Side-chain replacements in an antibody Fv against a Sporolactobacillus DUF2922 domain-containing protein

Target sequence: MKRLNLVFLNQQGKSVTLTLNDPVEPADPAAIKAAMAEIVTQNVFISTGGELTQAKSARISENITTPISIA

Starting Fv: VH: QVQLVESGGGLVKPGGSLRLSCAASGFKLSFLEMNWVRQAPGKGLEWVGRIYFFSPGDTTDHAAPVKGRFAISRDDSENTLYLQMNSLKTEDTAVYYCTTTWFIYTDDHVKSKWVWGQGTMVTVSS VL: DIQMTQSPSSLSASVGDRVTITCRAGQSIGDNLNWYQQKPGKAPKLLIYASSALQSGVPSRFSGSGSGTDFTLTISSLQREDFATYYCQQYYGRLSFGGGTKVEIK

Predicted structure:
Amino acid sequence: MKRLNLVFLNQQGKSVTLTLNDPVEPADPAAIKAAMAEIVTQNVFISTGGELTQAKSARISENITTPISIA
Amino acid sequence: QVQLVESGGGLVKPGGSLRLSCAASGFKLSFLEMNWVRQAPGKGLEWVGRIYFFSPGDTTDHAAPVKGRFAISRDDSENTLYLQMNSLKTEDTAVYYCTTTWFIYTDDHVKSKWVWGQGTMVTVSS
Amino acid sequence: DIQMTQSPSSLSASVGDRVTITCRAGQSIGDNLNWYQQKPGKAPKLLIYASSALQSGVPSRFSGSGSGTDFTLTISSLQREDFATYYCQQYYGRLSFGGGTKVEIK
Repeated sequence: MKRLNLVFLNQQGKSVTLTLNDPVEPADPAAIKAAMAEIVTQNVFISTGGELTQAKSARISENITTPISIA
Repeated sequence: QVQLVESGGGLVKPGGSLRLSCAASGFKLSFLEMNWVRQAPGKGLEWVGRIYFFSPGDTTDHAAPVKGRFAISRDDSENTLYLQMNSLKTEDTAVYYCTTTWFIYTDDHVKSKWVWGQGTMVTVSS
Repeated sequence: DIQMTQSPSSLSASVGDRVTITCRAGQSIGDNLNWYQQKPGKAPKLLIYASSALQSGVPSRFSGSGSGTDFTLTISSLQREDFATYYCQQYYGRLSFGGGTKVEIK
């Protein structure tokens, strides 16, 4: 399963990450940048350090677990 | 304050068509993943489909029972999500909800918000 | 699609009882699980998100636990207003729901 991670700075300059599961692929960098700018403008997310003030980075992450048999 | 309000439900005959609307206020729906979920009378909740987070060309996905018959779209200027239902069957009778998936926060002090509308009833009957 | 198996499908309980509802995912979903309460004629109300996080305004008698494939909703002391149907819902992938648990007055 893949996750889209959107990293913002808040009013205290600390990083806040918003994560969405099962994102559309392939990622469209221009669309993601526009969405992050809109998230800042809409100001609907509140962190401990205040409002989200700017987009910092975006990434797709995937956790892969390979079982090792010990039987 | 964020809200979702569904409308457009009603009585329709099998084989007919109906378009549901989900009007959003307090946020722009274009940057969220939006879902349609239905509930037949006396039954559980069933996922119908989604429109992906901020995708060019409005990429959508549907549950198998409705694939090819239902279509999800949005109008960003009206801040409204649509569900076009064609070739309706009696088993499509349900209350239809729109809901949004807010992002999962990694800061424990920032709460997830899952918004549901009140639903709109669709009855498919002879 | 990720199948969610919820049990029991119904239960009878008295005010003050401890109630436990379980949900099993057909594959590991981490903690990507919500619990909802639904009363007749109403939209589902979010109780628990991220498997164990209590939604704002939800009484502390509700708690959630689990990770991976096995999840539990617990009501520590059932109140009259808690007679409802409860659903689990995963958001690891395409949304899917458990079959529901109707909690009835004994």

Heavy- and light-chain residues carry the prefixes H: and L: and are numbered sequentially along each chain; target residues have no prefix. The site comprises a strand (V16 to N21), a helix (A31 to Q42), a loop (V44 to T48), the N-terminal residues and a stretch from D22 to D28. Each effect reported here is computed from a predicted structure, and nothing is measured. The baseline is the best design so far.

1. The first variant has F to L at H:103 and Y to R at L:91. The phenylalanine packs against L6, L18, T19, L20, I39 and F45; the tyrosine's backbone hydrogen-bonds to N21. Predicted binding deteriorates. No reliable pose emerges, but leucine may be too small for this broad hydrophobic patch.

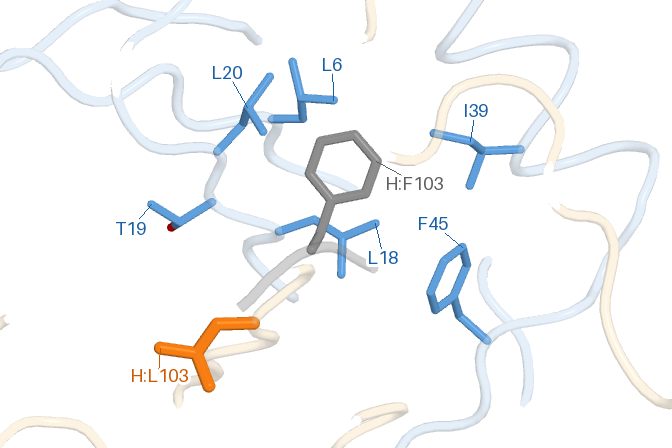
F to L at H:103 among L6, L18, L20 and F45, with the old side chain gray, the new orange and target residues blue. The close-ups each come from a single predicted structure, whose polar contacts are dashed; only those that persist from model to model count as bonds in the text.

2. G to P at H:26, which grazes V44, accompanies N to S at L:32, which hydrogen-bonds to N21. Given these replacements, the Fv is predicted to bind worse. Its placement is uncertain; serine may fall short of N21, or proline may strain the loop.

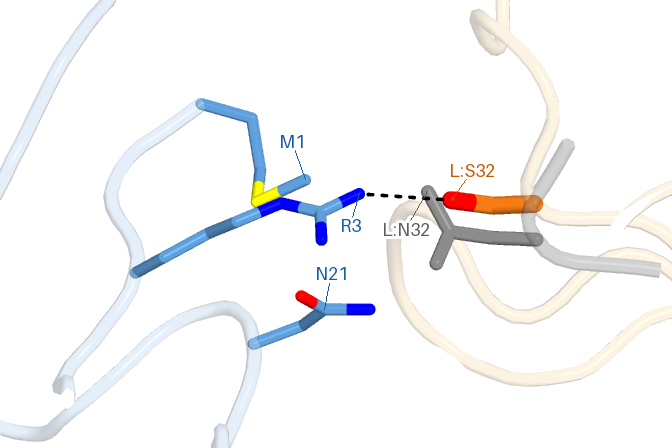
N to S at L:32, with M1, R3 and N21.

3. F to I at H:54, which contacts A31 and A35, joins T to D at H:106, which pairs with the T17 backbone. This variant is predicted to engage the target more strongly and becomes the baseline. H:I54 packs against A31 and I32, while H:D106 keeps the pairing. Neighboring H:D107 gains contact with S47 and hydrogen bonds to T48, which may contribute to the improvement.

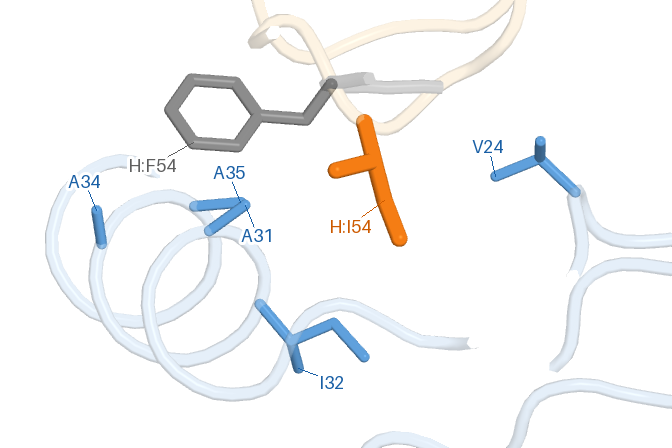
F to I at H:54, with A31, I32 and A35.

4. The replacements are F to S at H:31, R to L at H:50 and T to D at H:59. The original residues touch E38, form a salt bridge with D22 and contact V24, respectively. Affinity is expected to fall sharply. No pose is dependable. Removing a positive charge and adding a negative one near D22 is plausibly unfavorable.

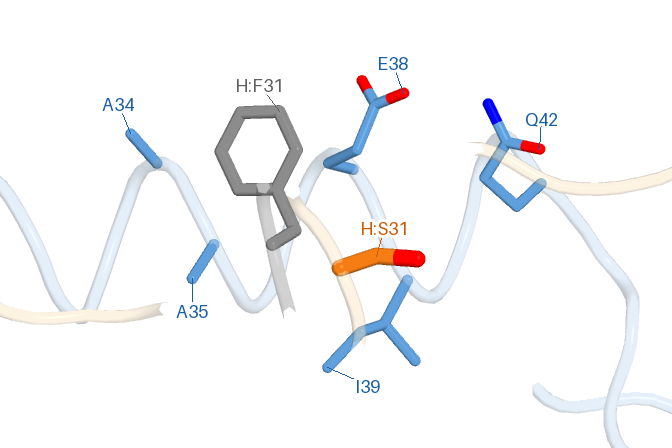
F to S at H:31, with A35, E38, I39 and Q42.

5. Y to H at H:52, which rests on P23 and V24, comes with G to R at L:93, which brushes D22. The predicted consequence is weakened binding. H:H52 retains only V24, and L:R93 reaches M1. These small contact changes do not clearly explain the decline.

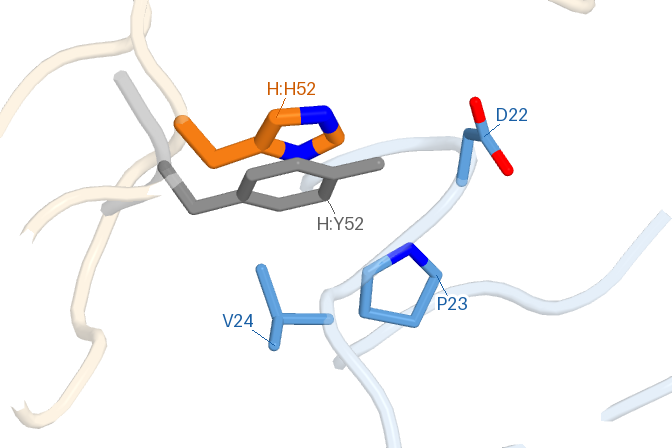
Y to H at H:52, with D22, P23 and V24.

6. D to G at H:106, the partner of T17, is combined with G to F at L:93, beside D22. Modelled binding deteriorates greatly, and the complex cannot be placed with confidence. Glycine may loosen the paired backbone, or phenylalanine may crowd the light-chain loop.

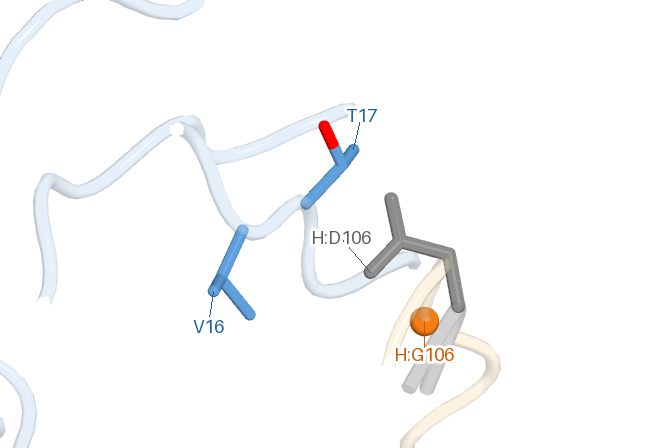
D to G at H:106, with V16 and T17.

7. This variant carries K to R at H:28 and I to L at H:104. The lysine contacts Q42 and forms a salt bridge with E38; the isoleucine pairs with the T19 backbone. The altered Fv is expected to bind worse. The pose shifts: H:R28 touches only Q42, H:L104 moves to V16, L18 and the F45 loop, and H:Y105 pairs with T17. The new packing apparently fails to offset the lost salt bridge and altered strand alignment.

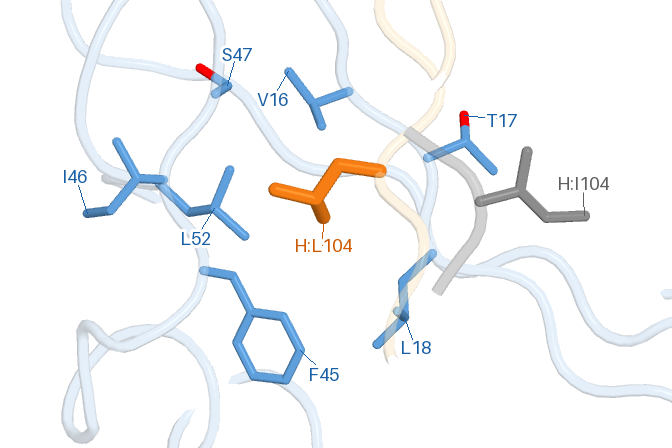
I to L at H:104, with V16, L18 and F45, the old binder overlaid on the new pose.

8. F to L is introduced at both H:27, which skims Q42, and H:53, which packs against L4, L6, L20 and A35. Modelled engagement is weaker than the baseline's. In a shifted pose, H:L27 meets V44, but H:L53 finds no stable contact and H:F103 leaves L6, L18 and L20. The two rings at H:53 and H:103 may normally support each other on this patch.

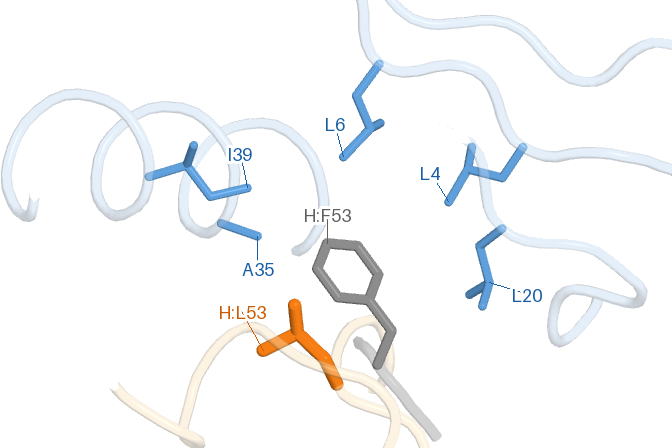
F to L at H:53, with L4, L6, L20 and A35.

9. I to L at H:104, paired with T19, joins Y to L at H:105, against L18 and F45, and Y to W at L:92, against M1. Affinity is predicted to decrease greatly. Without a trustworthy pose, the loss cannot be assigned to one replacement.

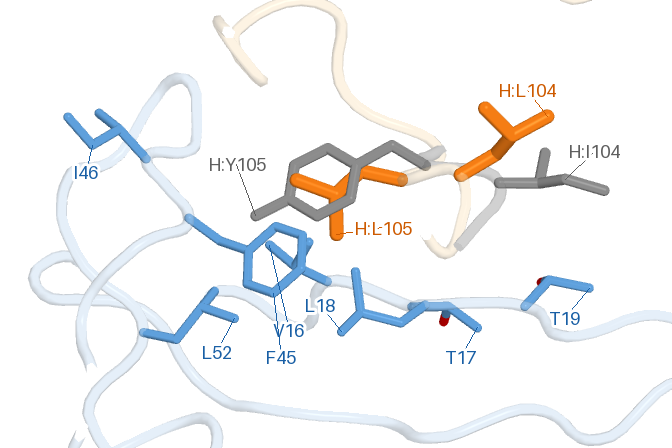
Y to L at H:105 and I to L at H:104, with L18, T19 and F45.

10. K to N at H:28, the partner of E38, accompanies F to M at H:103, on the hydrophobic patch. Weakened binding is the expected consequence. H:N28 keeps only Q42. H:M103 loses its packing and takes over the T19 backbone pairing from H:I104, while H:Y105 pairs with T17. The strand appears to slip, perhaps because no ring anchors it.

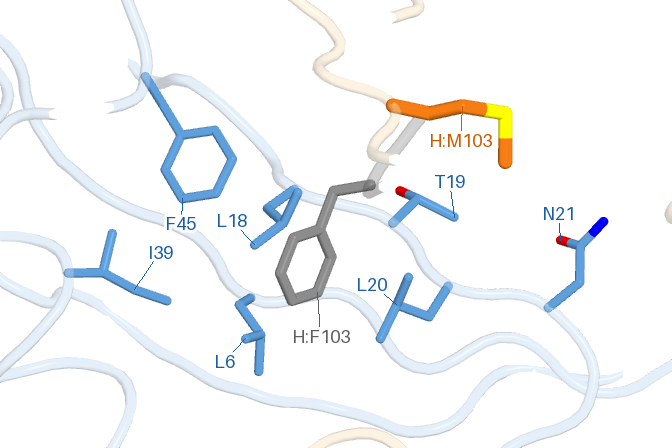
F to M at H:103, with L18, T19, L20 and F45.

11. The replacements are F to L at H:31, against E38; Y to T at H:105, against L18 and F45; and G to D at L:30, which has no lasting contact. Predicted binding improves, and all three enter the baseline. H:L31 touches E38, I39 and Q42, H:T105 hydrogen-bonds to the T17 backbone, and L:D30 forms a salt bridge with R3. Closer fit to the helix and the new polar interactions could each contribute.

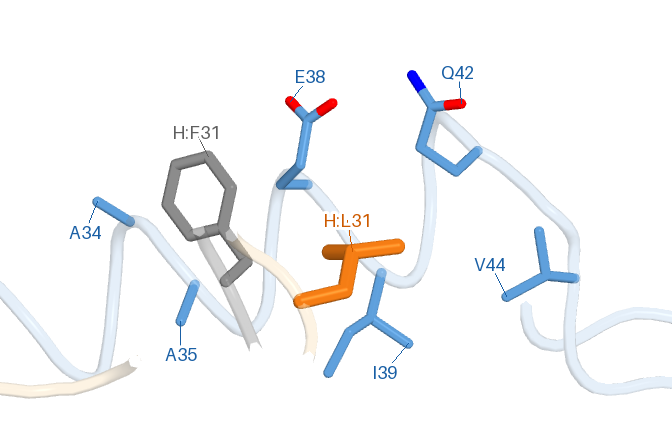
F to L at H:31, with E38, I39 and Q42.

12. Y to Q at H:52, on V24, is combined with F to G at H:103, on the hydrophobic patch, and I to V at H:104, paired with T19. With these replacements, the Fv is predicted to bind much worse. No convincing pose results. Glycine would leave the patch uncovered, a plausible but unisolated cause.

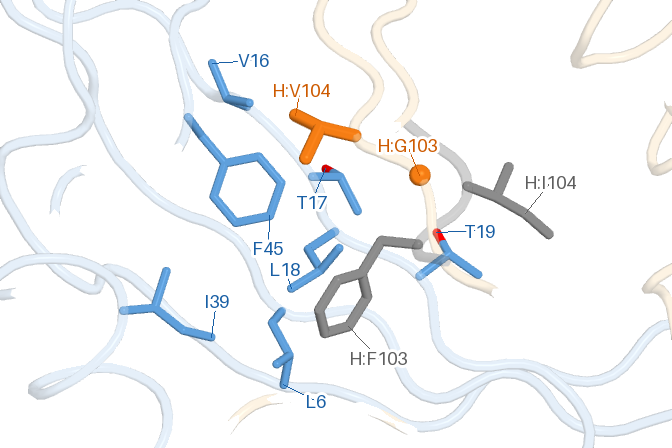
F to G at H:103 and I to V at H:104, with L6, L18, T19 and F45.

13. W to I at H:102, which lies against F45, comes with N to H at L:32, the partner of N21. Predicted engagement is far weaker. H:I102 still touches F45, but L:H32 loses N21 and only grazes R3. The T19 pairing and one hydrogen bond to the T17 backbone also disappear, suggesting that the heavy-chain loop is less securely seated.

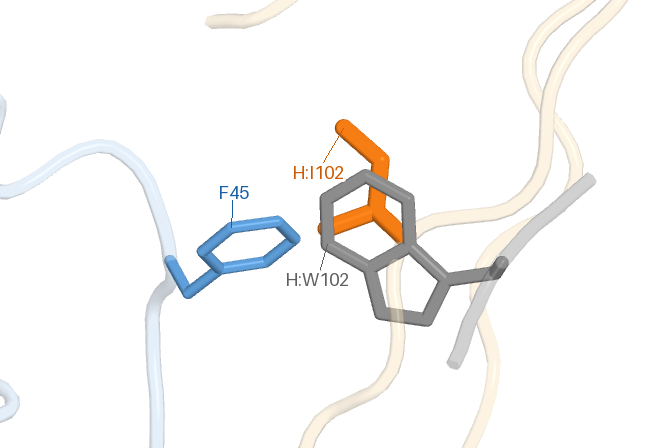
W to I at H:102, with F45, the old binder overlaid on the new pose.

14. Y to H at H:52, on V24, now accompanies N to D at L:32, bonded to N21. Affinity is expected to increase, and this variant becomes the baseline. H:H52 keeps V24. L:D32, similar in shape to asparagine, keeps N21 and adds a salt bridge with R3. That charge pair is the likelier cause, since the histidine adds no contact and also appears in the less favorable variant 5.

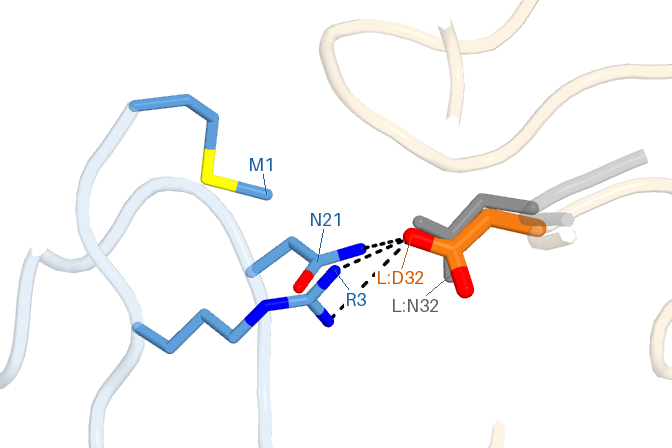
N to D at L:32, with M1, R3 and N21.

15. I to L at H:104, paired with T19, joins G to R at L:93, which makes no consistent contact. The computed consequence is weakened binding. H:L104 preserves the pairing, and L:R93 gains M1 and a salt bridge with D22, so the contacts do not explain the loss. Isoleucine's beta-branching may suit a strand better than leucine does.

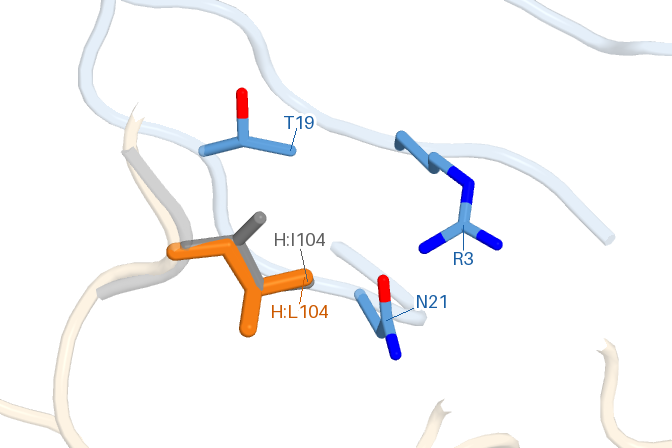
I to L at H:104, with R3, T19 and N21.

16. W to L at H:102, against F45, accompanies F to I at H:103, against L18, L20 and F45. Predicted binding deteriorates greatly. H:L102 retains F45, but H:I103 trades its packing for backbone pairing with T19, and H:F53 loses L4. Smaller aliphatic side chains seem unable to stand in for this pair of aromatics.

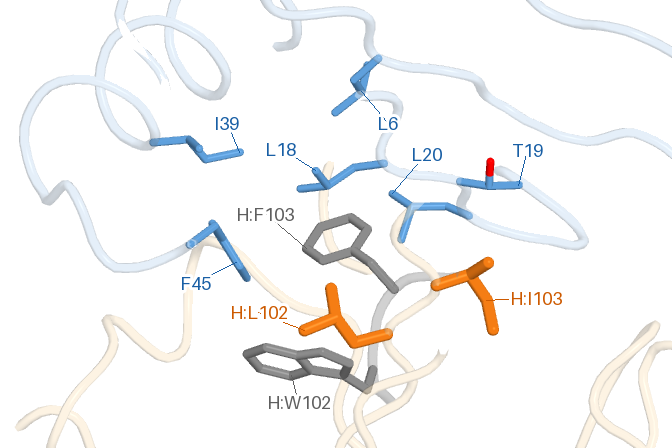
F to I at H:103 and W to L at H:102, with L18, L20 and F45.

The best design is variant 14, which also carries the replacements of variants 3 and 11. It is predicted to bind far better than the starting Fv, with moderate confidence in the modelled interface.

Final Fv: VH: QVQLVESGGGLVKPGGSLRLSCAASGFKLSLLEMNWVRQAPGKGLEWVGRIHFISPGDTTDHAAPVKGRFAISRDDSENTLYLQMNSLKTEDTAVYYCTTTWFITDDDHVKSKWVWGQGTMVTVSS VL: DIQMTQSPSSLSASVGDRVTITCRAGQSIDDDLNWYQQKPGKAPKLLIYASSALQSGVPSRFSGSGSGTDFTLTISSLQREDFATYYCQQYYGRLSFGGGTKVEIK

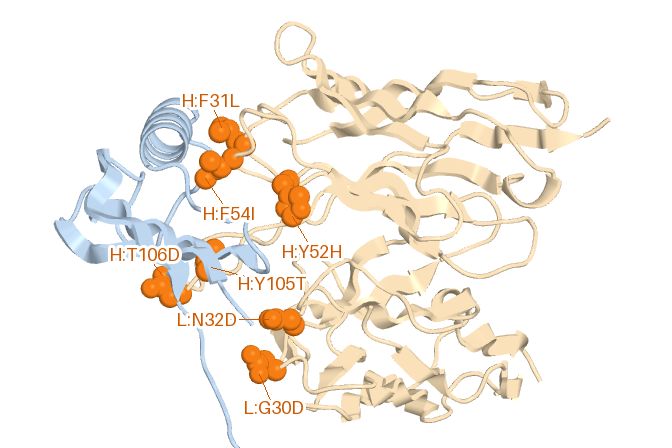
The final complex, target pale blue and binder pale orange, with side chains that differ from the start as orange spheres.

Because replacements come in groups, the preferences at single positions remain inferences. The predictions favor aromatic side chains at H:53, H:102 and H:103, covering the hydrophobic surface of L4, L6, L18, L20 and F45. Beside them, H:I104 and H:D106 pair with the backbone of T19 and T17, and H:D107 hydrogen-bonds to T48. Against the helix, aliphatic H:L31 and H:I54 fit well.

Around this core, the predictions favor complementary charges: aspartates at L:30 and L:32 for R3, with the N21 hydrogen bond preserved, lysine at H:28 for E38, and arginine at H:50 for D22. They disfavor shrinking the core aromatics, displacing the strand pairing, placing leucine at H:104, or giving L:93 a bulky side chain, even one that adds a salt bridge.